The target was a DNA-binding protein with the sequence: MDASGQPTLDEIEDRFAALAAGRLSRDEADRWAARWVVEDGTAWDDLSWWALNCLYGIDVPAGESGGYLHDDEQVRGWLAELRKRRAR

The starting antibody Fv had the sequence: VH: QLQLQESGPGLVKPSETLTLTCTVSGGSINNENDLWVWIRQPPGKGLEWIGHIFDDGLADYNPSLKSRVTVSVDTSKNQFSLKLNSVAATDTALYYCARGPDDTEPSRIDIWGQGTLVTVSS VL: QSALTQPASVSGSPGQSITISCTGTSSYARRFLYYSWYQQHPGKAPELMIYKDSRRPSGVSDRFSGSKSGNTASLTISGLQAEDEADYYCSSSFGPAIVVFGGGTKLTVL

Computed backbone of the complex, before any changes:
């Protein structure tokens, strides 16, 4: 647990779960993750970095057909993968 | 030493479905860290990532192909497969299967098959 | 149309150093994670030369080095040799899922 104000993996997972449940918008998830992905000098373990980068850019549209580049099924799949890898 | 071998038809007619299989030997496809990858290269052109799949069946795809492509894994046969629907002449390419050893670093692709040429022609 | 732009060709003489650039050109360039570099000889599959921006796989000569500054990754080949003549591709990912290759650079050794 990092007391410096840097999110823990638990806090990252909570944001991921809120996104998957519709309690956090894609814009909110992207903006929150951007604070950490673009921050200079921050060190991350590989799993936290992976999870932050799932959220960063989650609001990107799929282009001409509408919808999102990563649909809700993909988001749920990534959350399940995060939970599986944490249990390793 | 892990080795990958593509197999499938060399010639496919327009509007039909291309199916390719990659057989993995010298190691297990059922490895939680690995990504199993499809890449293609049209003749005389660059590399294009098609997609990849985790050991548990979760897949990610190139957005430009996502509506037509499915990647799947069969752990009992130590194989993974590519299905590309509604092919056109622009799908003519050398198709590679490959392995990424770290699923948090998907652009790291360290083991490649030799490639199989697929021509789309009537 | 690639989100990663490379020069079409570069050239150098034996013994010299050359650098191949790879620059993000899409709205998502600053969101690319790690860069990798691939060498491809004619008729052969690509070979991974650099990953995680600057790391070399076992067996790759220390003449090959990688770096990243801003949205531009660079592959540097020192002590250029005839067998370095090949196509070179950079690659990165947008988030965990979308992998992009650069358009490729033909290196000629004169």
């Amino acid at each position: 647990m990092d007391a410096s104000g840097q999110p823990t993996l638990d806090e990252i997972e909570d944001r991921f779960a809120a996104l998957a449940a519709g309690r956090l918008s894609r814009d909110e998830a992207d903006r929150w993750a951007a604070r950490w992905v673009v921050e200079d000098g921050t060190a991350w373990d590989d799993l936290s970095w992976w999870a932050l980068n799932c959220l960063y850019g989650i609001d990107v549209p799929a282009g001409e057909s509408g919808g999102y580049l990563h649909d809700d099924e993909q988001v749920r799949g990534w959350l399940a993968e995060l939970r599986k890898r944490r249990a390793r | 030493q892990l080795q990958l071998q593509e197999s499938g038809p060399g010639l496919v007619k327009p509007s039909e479905t291309l199916t390719l299989t990659c057989t993995v030997s010298g190691g297990s496809i059922n490895n939680e860290n690995d990504l199993w990858v499809w890449i293609r290269q049209p003749p005389g052109k660059g590399l294009e990532w098609i997609g990849h799949i985790f050991d548990d069946g979760l897949a990610d795809y190139n957005p430009s192909l996502k509506s037509r492509v499915t990647v799947s894994v069969d752990t009992s046969k130590n194989q993974f497969s590519l299905k590309l629907n509604s092919v056109a002449a622009t799908d003519t390419a050398l198709y590679y299967c490959a392995r990424g050893p770290d699923d948090t670093e998907p652009s790291r692709i360290d083991i490649w098959g030799q490639g199989t040429l697929v021509t789309v022609s009537s | 149309q690639s989100a990663l732009t490379q020069p079409a060709s570069v050239s150098g003489s034996p013994g010299q150093s050359i650098t191949i650039s790879c620059t993000g050109t899409s709205s998502y360039a600053r969101r690319f994670l790690y860069y990798s570099w691939y060498q491809q000889h004619p008729g052969k599959a690509p070979e991974l030369m650099i990953y995680k921006d600057s790391r070399r796989p076992s067996g790759v000569s220390d003449r090959f080095s990688g770096s990243k500054s801003g949205n531009t990754a660079s592959l540097t080949i020192s002590g250029l040799q005839a067998e370095d003549e090949a196509d070179y591709y950079c690659s990165s990912s947008f988030g965990p899922a979308i992998v992009v290759f650069g358009g490729g650079t033909k290196l000629t050794v004169l």

All structures and effects reported here were predicted by computation and have not been verified by measurement.

The first mutant changed L:tyrosine 28 to glutamate (H: and L: mark the binder's heavy and light chains, each numbered sequentially; target residues have no prefix). In CDR-L1, the tyrosine lay against target Val60. Following this mutation, the binder was predicted to bind about as strongly as before. The glutamate only grazed Val60, suggesting that the ring contributed little in this setting. The starting design remained the reference, the best design so far, on which each mutant was built and against which it was judged.

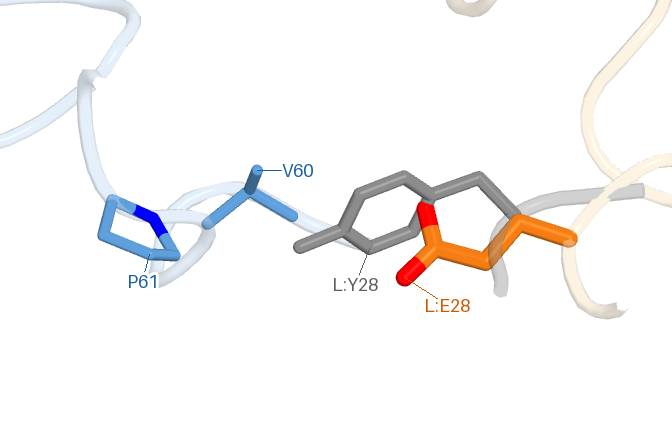
L:Tyrosine 28 (gray) to glutamate (orange), with target Val60 and Pro61 in blue. Here and below, any dashes link polar atoms that lie close in one sampled model; the description keeps to bonds found in a majority of the models.

In CDR-L3, L:proline 96, which nestled against target Trp50, Cys54 and Trp78, was changed to leucine. With leucine in place, predicted binding fell, and proline was retained. The mutant could not be placed reliably on the target, so its contacts were unknown. Leucine may have been too bulky, or the loop may have depended on proline's rigidity.

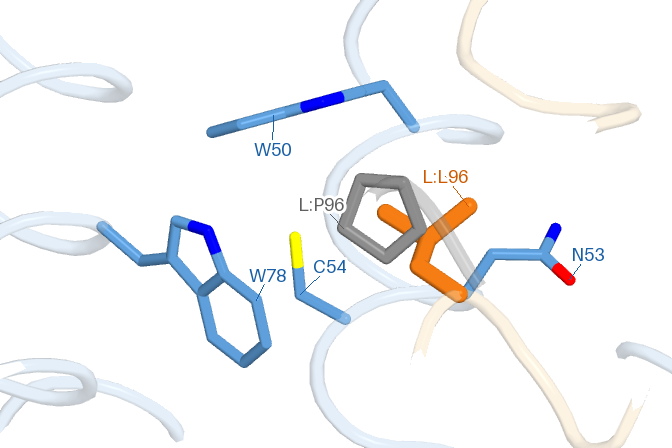
L:Proline 96 to leucine, with target Trp50, Asn53, Cys54 and Trp78.

The mutation of H:alanine 59 to leucine enlarged a CDR-H2 residue in marginal contact with target Gln74. With leucine introduced, computed affinity held roughly steady, and the reference was unchanged. Leucine engaged Gln74 no more than alanine had, probably because the position was peripheral. Elsewhere, L:Phe94 gained contact with Leu69, while H:Asp60 lost its hydrogen bond to Trp78.

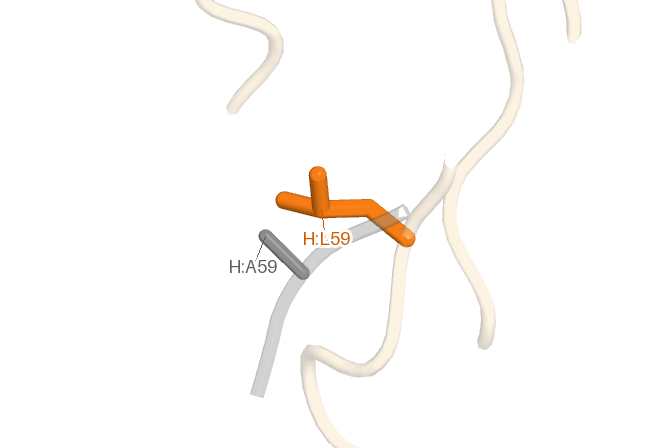
H:Alanine 59 to leucine, with no target residue near enough to be drawn.

Its neighbor, H:leucine 58, which rested on Gly77 in a target helix, was changed to arginine. Following this mutation, the binder was expected to bind more weakly, and leucine was kept. The model gave no dependable arrangement of the complex. Glycine leaves a shallow patch on a helix, which plausibly suited a nonpolar side chain better than a long, charged one.

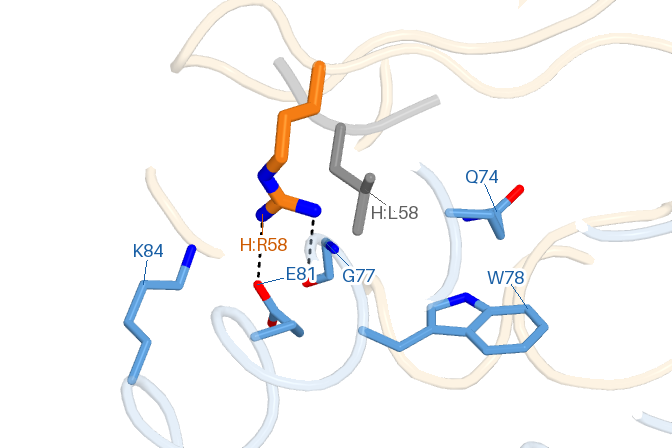
H:Leucine 58 to arginine, with target Gln74, Gly77, Trp78, Glu81 and Lys84.

In CDR-H1, H:glutamate 32 was changed to glutamine. The glutamate lay along target Arg88, forming a salt bridge and a backbone hydrogen bond. With glutamine in place, modelled binding stayed about level, and the mutation was not carried forward. Only the backbone hydrogen bond survived, implying that the charge pair added little, as is common for salt bridges exposed to water.

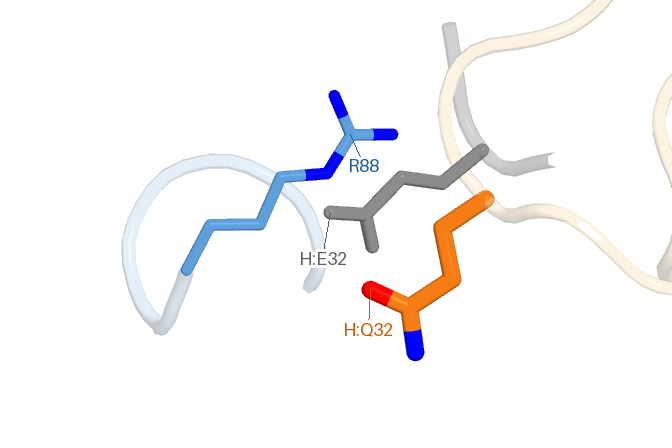
H:Glutamate 32 to glutamine, with target Arg88.

Another mutant changed L:proline 96 to phenylalanine, at the CDR-L3 contact with target Trp50, Cys54 and Trp78. With phenylalanine introduced, predicted affinity fell, and the reference stood. As with leucine, no trustworthy binding geometry emerged. Although tryptophans often pair well with aromatic rings, both results pointed to a need for proline's compact shape or constrained backbone.

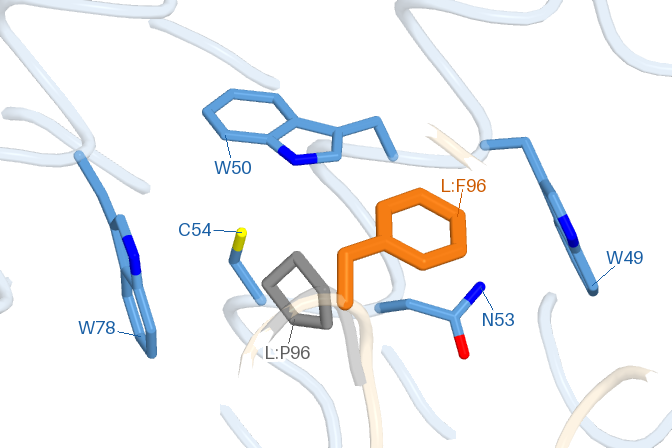
L:Proline 96 to phenylalanine, with target Trp49, Trp50, Asn53, Cys54 and Trp78.

In CDR-H2, H:aspartate 56 was changed to serine. The aspartate formed a salt bridge with target Lys84 and sat near the like charge of Glu81. Following this mutation, the binder was predicted to bind far more strongly, and the mutant became the reference. Serine hydrogen-bonded to Glu81, so the gain probably came from replacing a repulsion with a favorable polar contact. In addition, H:Lys66 paired with Asp71, H:Asp103 met Trp50, and L:Tyr28 reached Pro61.

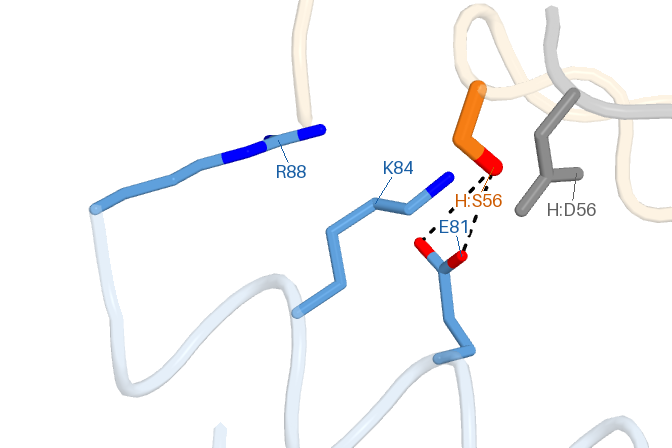
H:Aspartate 56 to serine, with target Glu81, Lys84 and Arg88.

On this background, L:tyrosine 34, a CDR-L1 residue that only brushed target Trp49, was changed to glutamine. With glutamine in place, computed binding fell, and tyrosine was retained. Glutamine made no persistent target contact. Both H:Phe54 and H:Asp103 lost their packing against Trp50, and H:Glu32 lost a backbone hydrogen bond to Arg85. The tyrosine may therefore have acted indirectly, by supporting the arrangement of the binding loops.

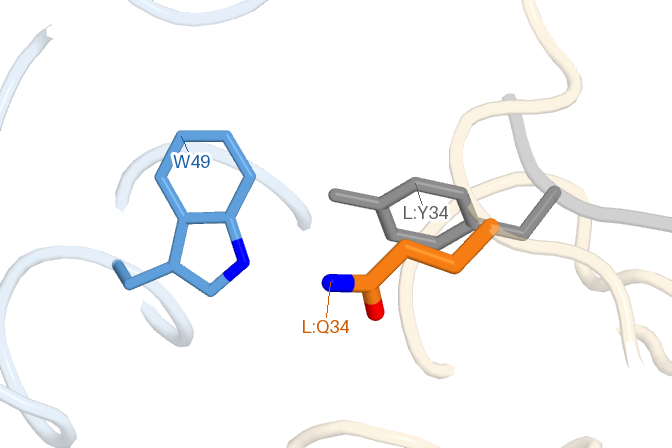
L:Tyrosine 34 to glutamine, with target Trp49.

The mutation of L:proline 96 to leucine was repeated in the reference carrying H:Ser56, where the proline touched target Asn53, Cys54 and Trp78. With leucine introduced, predicted affinity fell sharply, and proline was again kept. The complex was too uncertain for contacts to be assigned, but the improvement in CDR-H2 had apparently not relaxed the demands on this position.

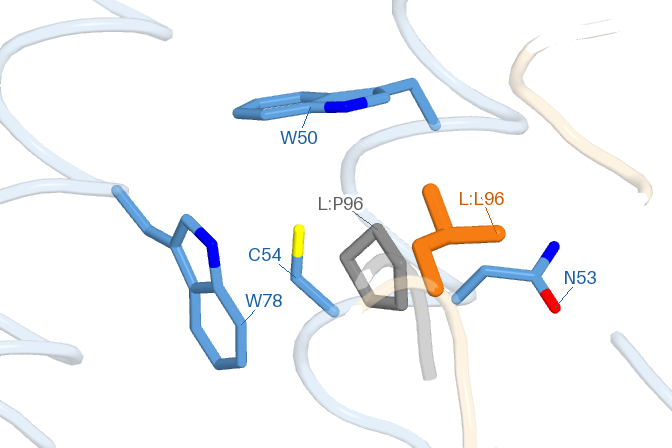
L:Proline 96 to leucine, shown with target Trp50, Asn53, Cys54 and Trp78.

The adjacent L:glycine 95, in faint contact with target Asn53, was changed to aspartate. Following this mutation, the binder was modelled as binding more weakly, and the reference was unchanged. Aspartate packed against His70 and hydrogen-bonded to it. In the heavy chain, H:Phe54 traded Trp50 for Glu81, the backbone hydrogen bond of H:Glu32 moved from Arg85 to Arg88, H:Asn33 bonded to Arg88, and H:Lys66 lost its salt bridge with Asp71. The local gain seemed to come at the cost of a poorer overall fit.

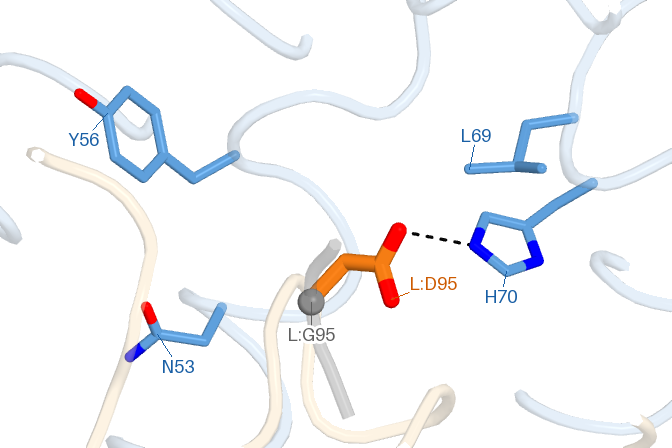
L:Glycine 95 to aspartate, with target Asn53, Tyr56, Leu69 and His70.

In CDR-H2, H:aspartate 55 was changed to tyrosine. The aspartate had paired with target Lys84 in the starting design, but in the reference it merely skimmed Arg88. With tyrosine in place, predicted binding fell, and aspartate was kept. The ring also scarcely reached Arg88, while hydrogen bonds from H:Glu32 to Arg85 and H:Asp60 to Trp78 disappeared, as did the packing of H:Asp103 against Trp50. The added bulk may have unsettled these contacts without supplying a replacement.

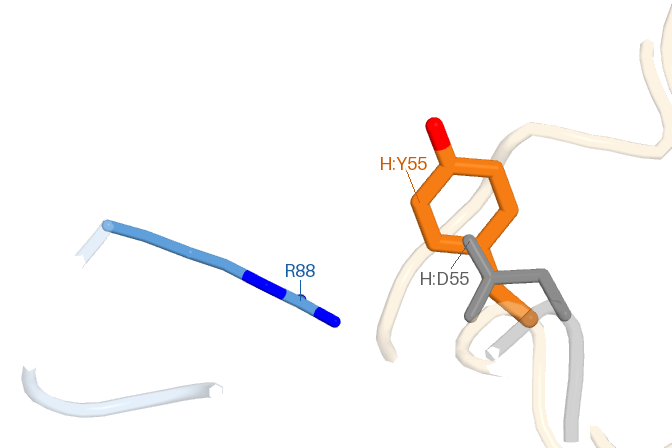
H:Aspartate 55 to tyrosine, with target Arg88.

In CDR-L1, L:arginine 31 was changed to tyrosine. The arginine formed salt bridges with target Asp30 and Asp59 and lay against Tyr56 and Gly57. With tyrosine introduced, computed affinity rose markedly, and this mutant became the reference. Tyrosine covered Gly57 and Val60 and hydrogen-bonded to Asp59, while L:Arg30 took over both salt bridges. L:Tyr28 gained a hydrogen bond to the Pro61 backbone, and L:Phe94 lost a backbone hydrogen bond to His70. The likely benefit was a ring that fitted the target loop while a neighbor preserved the charge pairing.

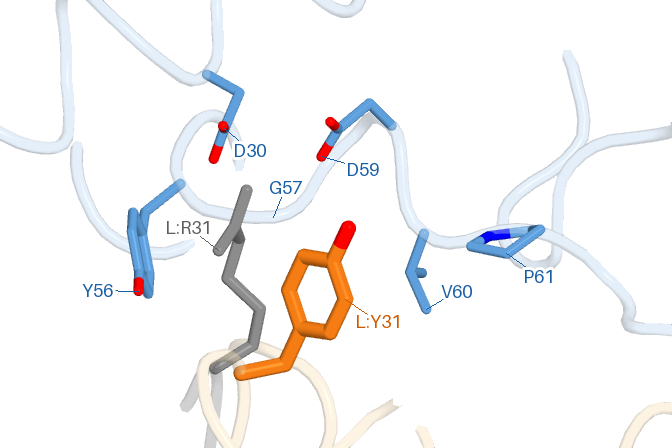
L:Arginine 31 to tyrosine, with target Asp30, Tyr56, Gly57, Asp59, Val60 and Pro61.

In the same CDR, L:leucine 33, which contacted target Val37 and Tyr56, was changed to phenylalanine. Following this mutation, the binder was expected to bind about as strongly as before, and leucine was retained. Phenylalanine kept the Tyr56 contact but not that with Val37. H:Asp60, L:Tyr31 and L:Pro96 gained packing, whereas L:Tyr28 and L:Arg30 lost contacts with the target loop, and these changes may have offset one another.

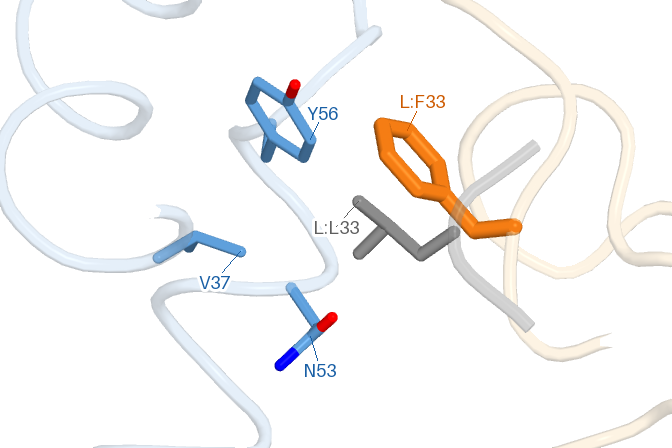
L:Leucine 33 to phenylalanine, with target Val37, Asn53 and Tyr56.

In CDR-H3, H:aspartate 103 was changed to phenylalanine. The aspartate touched target Trp50 and formed a salt bridge with Arg85. With phenylalanine in place, predicted binding rose, and the mutant became the reference. The ring lay against Asp46, Trp50 and Arg85. H:Thr104 gained contact with Asp46, L:Pro96 exchanged Trp78 for Trp50, and H:Phe54 lost contact with Arg85. Broad aromatic packing was apparently worth more here than the charge pair.

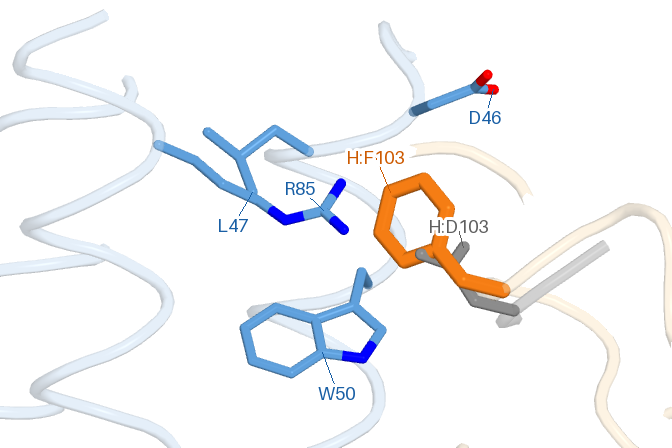
H:Aspartate 103 to phenylalanine, with target Asp46, Leu47, Trp50 and Arg85.

The mutation of H:phenylalanine 103 to tyrosine added a hydroxyl to the ring set among target Asp46, Trp50 and Arg85. With tyrosine introduced, modelled affinity held about steady, and phenylalanine was kept. Tyrosine preserved the packing and added a hydrogen bond to the Leu47 backbone, which perhaps only repaid the cost of stripping water from the hydroxyl.

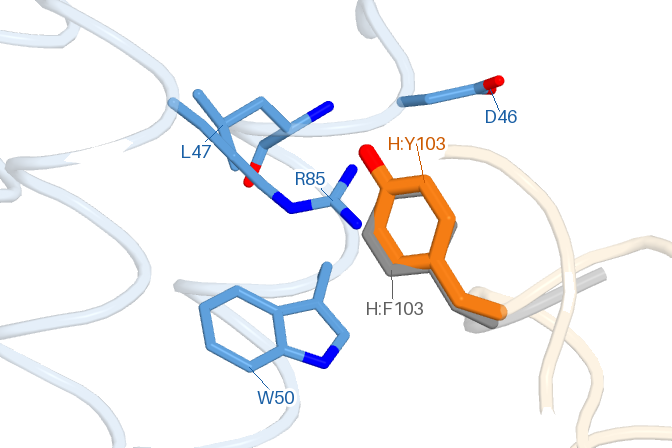
H:Phenylalanine 103 to tyrosine, with target Asp46, Leu47, Trp50 and Arg85.

The best design overall combined H:aspartate 56 to serine, L:arginine 31 to tyrosine and H:aspartate 103 to phenylalanine. It was predicted to bind far more strongly than the starting design, through a confidently modelled interface. Its sequence was: VH: QLQLQESGPGLVKPSETLTLTCTVSGGSINNENDLWVWIRQPPGKGLEWIGHIFDSGLADYNPSLKSRVTVSVDTSKNQFSLKLNSVAATDTALYYCARGPDFTEPSRIDIWGQGTLVTVSS VL: QSALTQPASVSGSPGQSITISCTGTSSYARYFLYYSWYQQHPGKAPELMIYKDSRRPSGVSDRFSGSKSGNTASLTISGLQAEDEADYYCSSSFGPAIVVFGGGTKLTVL

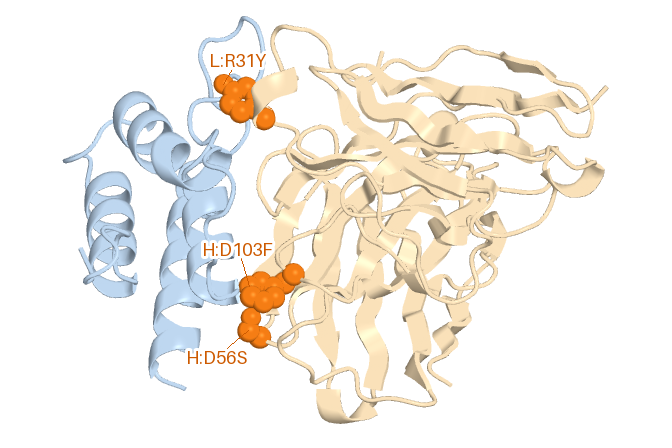
The final complex, with the target in pale blue, the binder in pale orange and side chains that differ from the start as orange spheres.

Taken together, the predictions favored a small, neutral hydrogen-bonding residue at H:56 beside target Glu81, and phenylalanine or tyrosine at H:103 against Asp46, Trp50 and Arg85. They also favored tyrosine at L:31 over Gly57 and Val60, with L:Arg30 pairing with Asp30 and Asp59. Proline was preferred at L:96, against Trp50, Asn53 and Cys54, as was leucine at H:58, over Gly77. The substitutions tried at L:28, L:33, H:32 and H:59 made little computed difference.

The predictions argued against a negative charge at H:56, arginine at H:58 and larger hydrophobic residues at L:96. They also disfavored tyrosine at H:55, aspartate at L:95 and glutamine at L:34, although the residues replaced there hardly contacted the target. In the model, this target generally rewarded close packing and relief of charge repulsion more than the preservation of any individual salt bridge.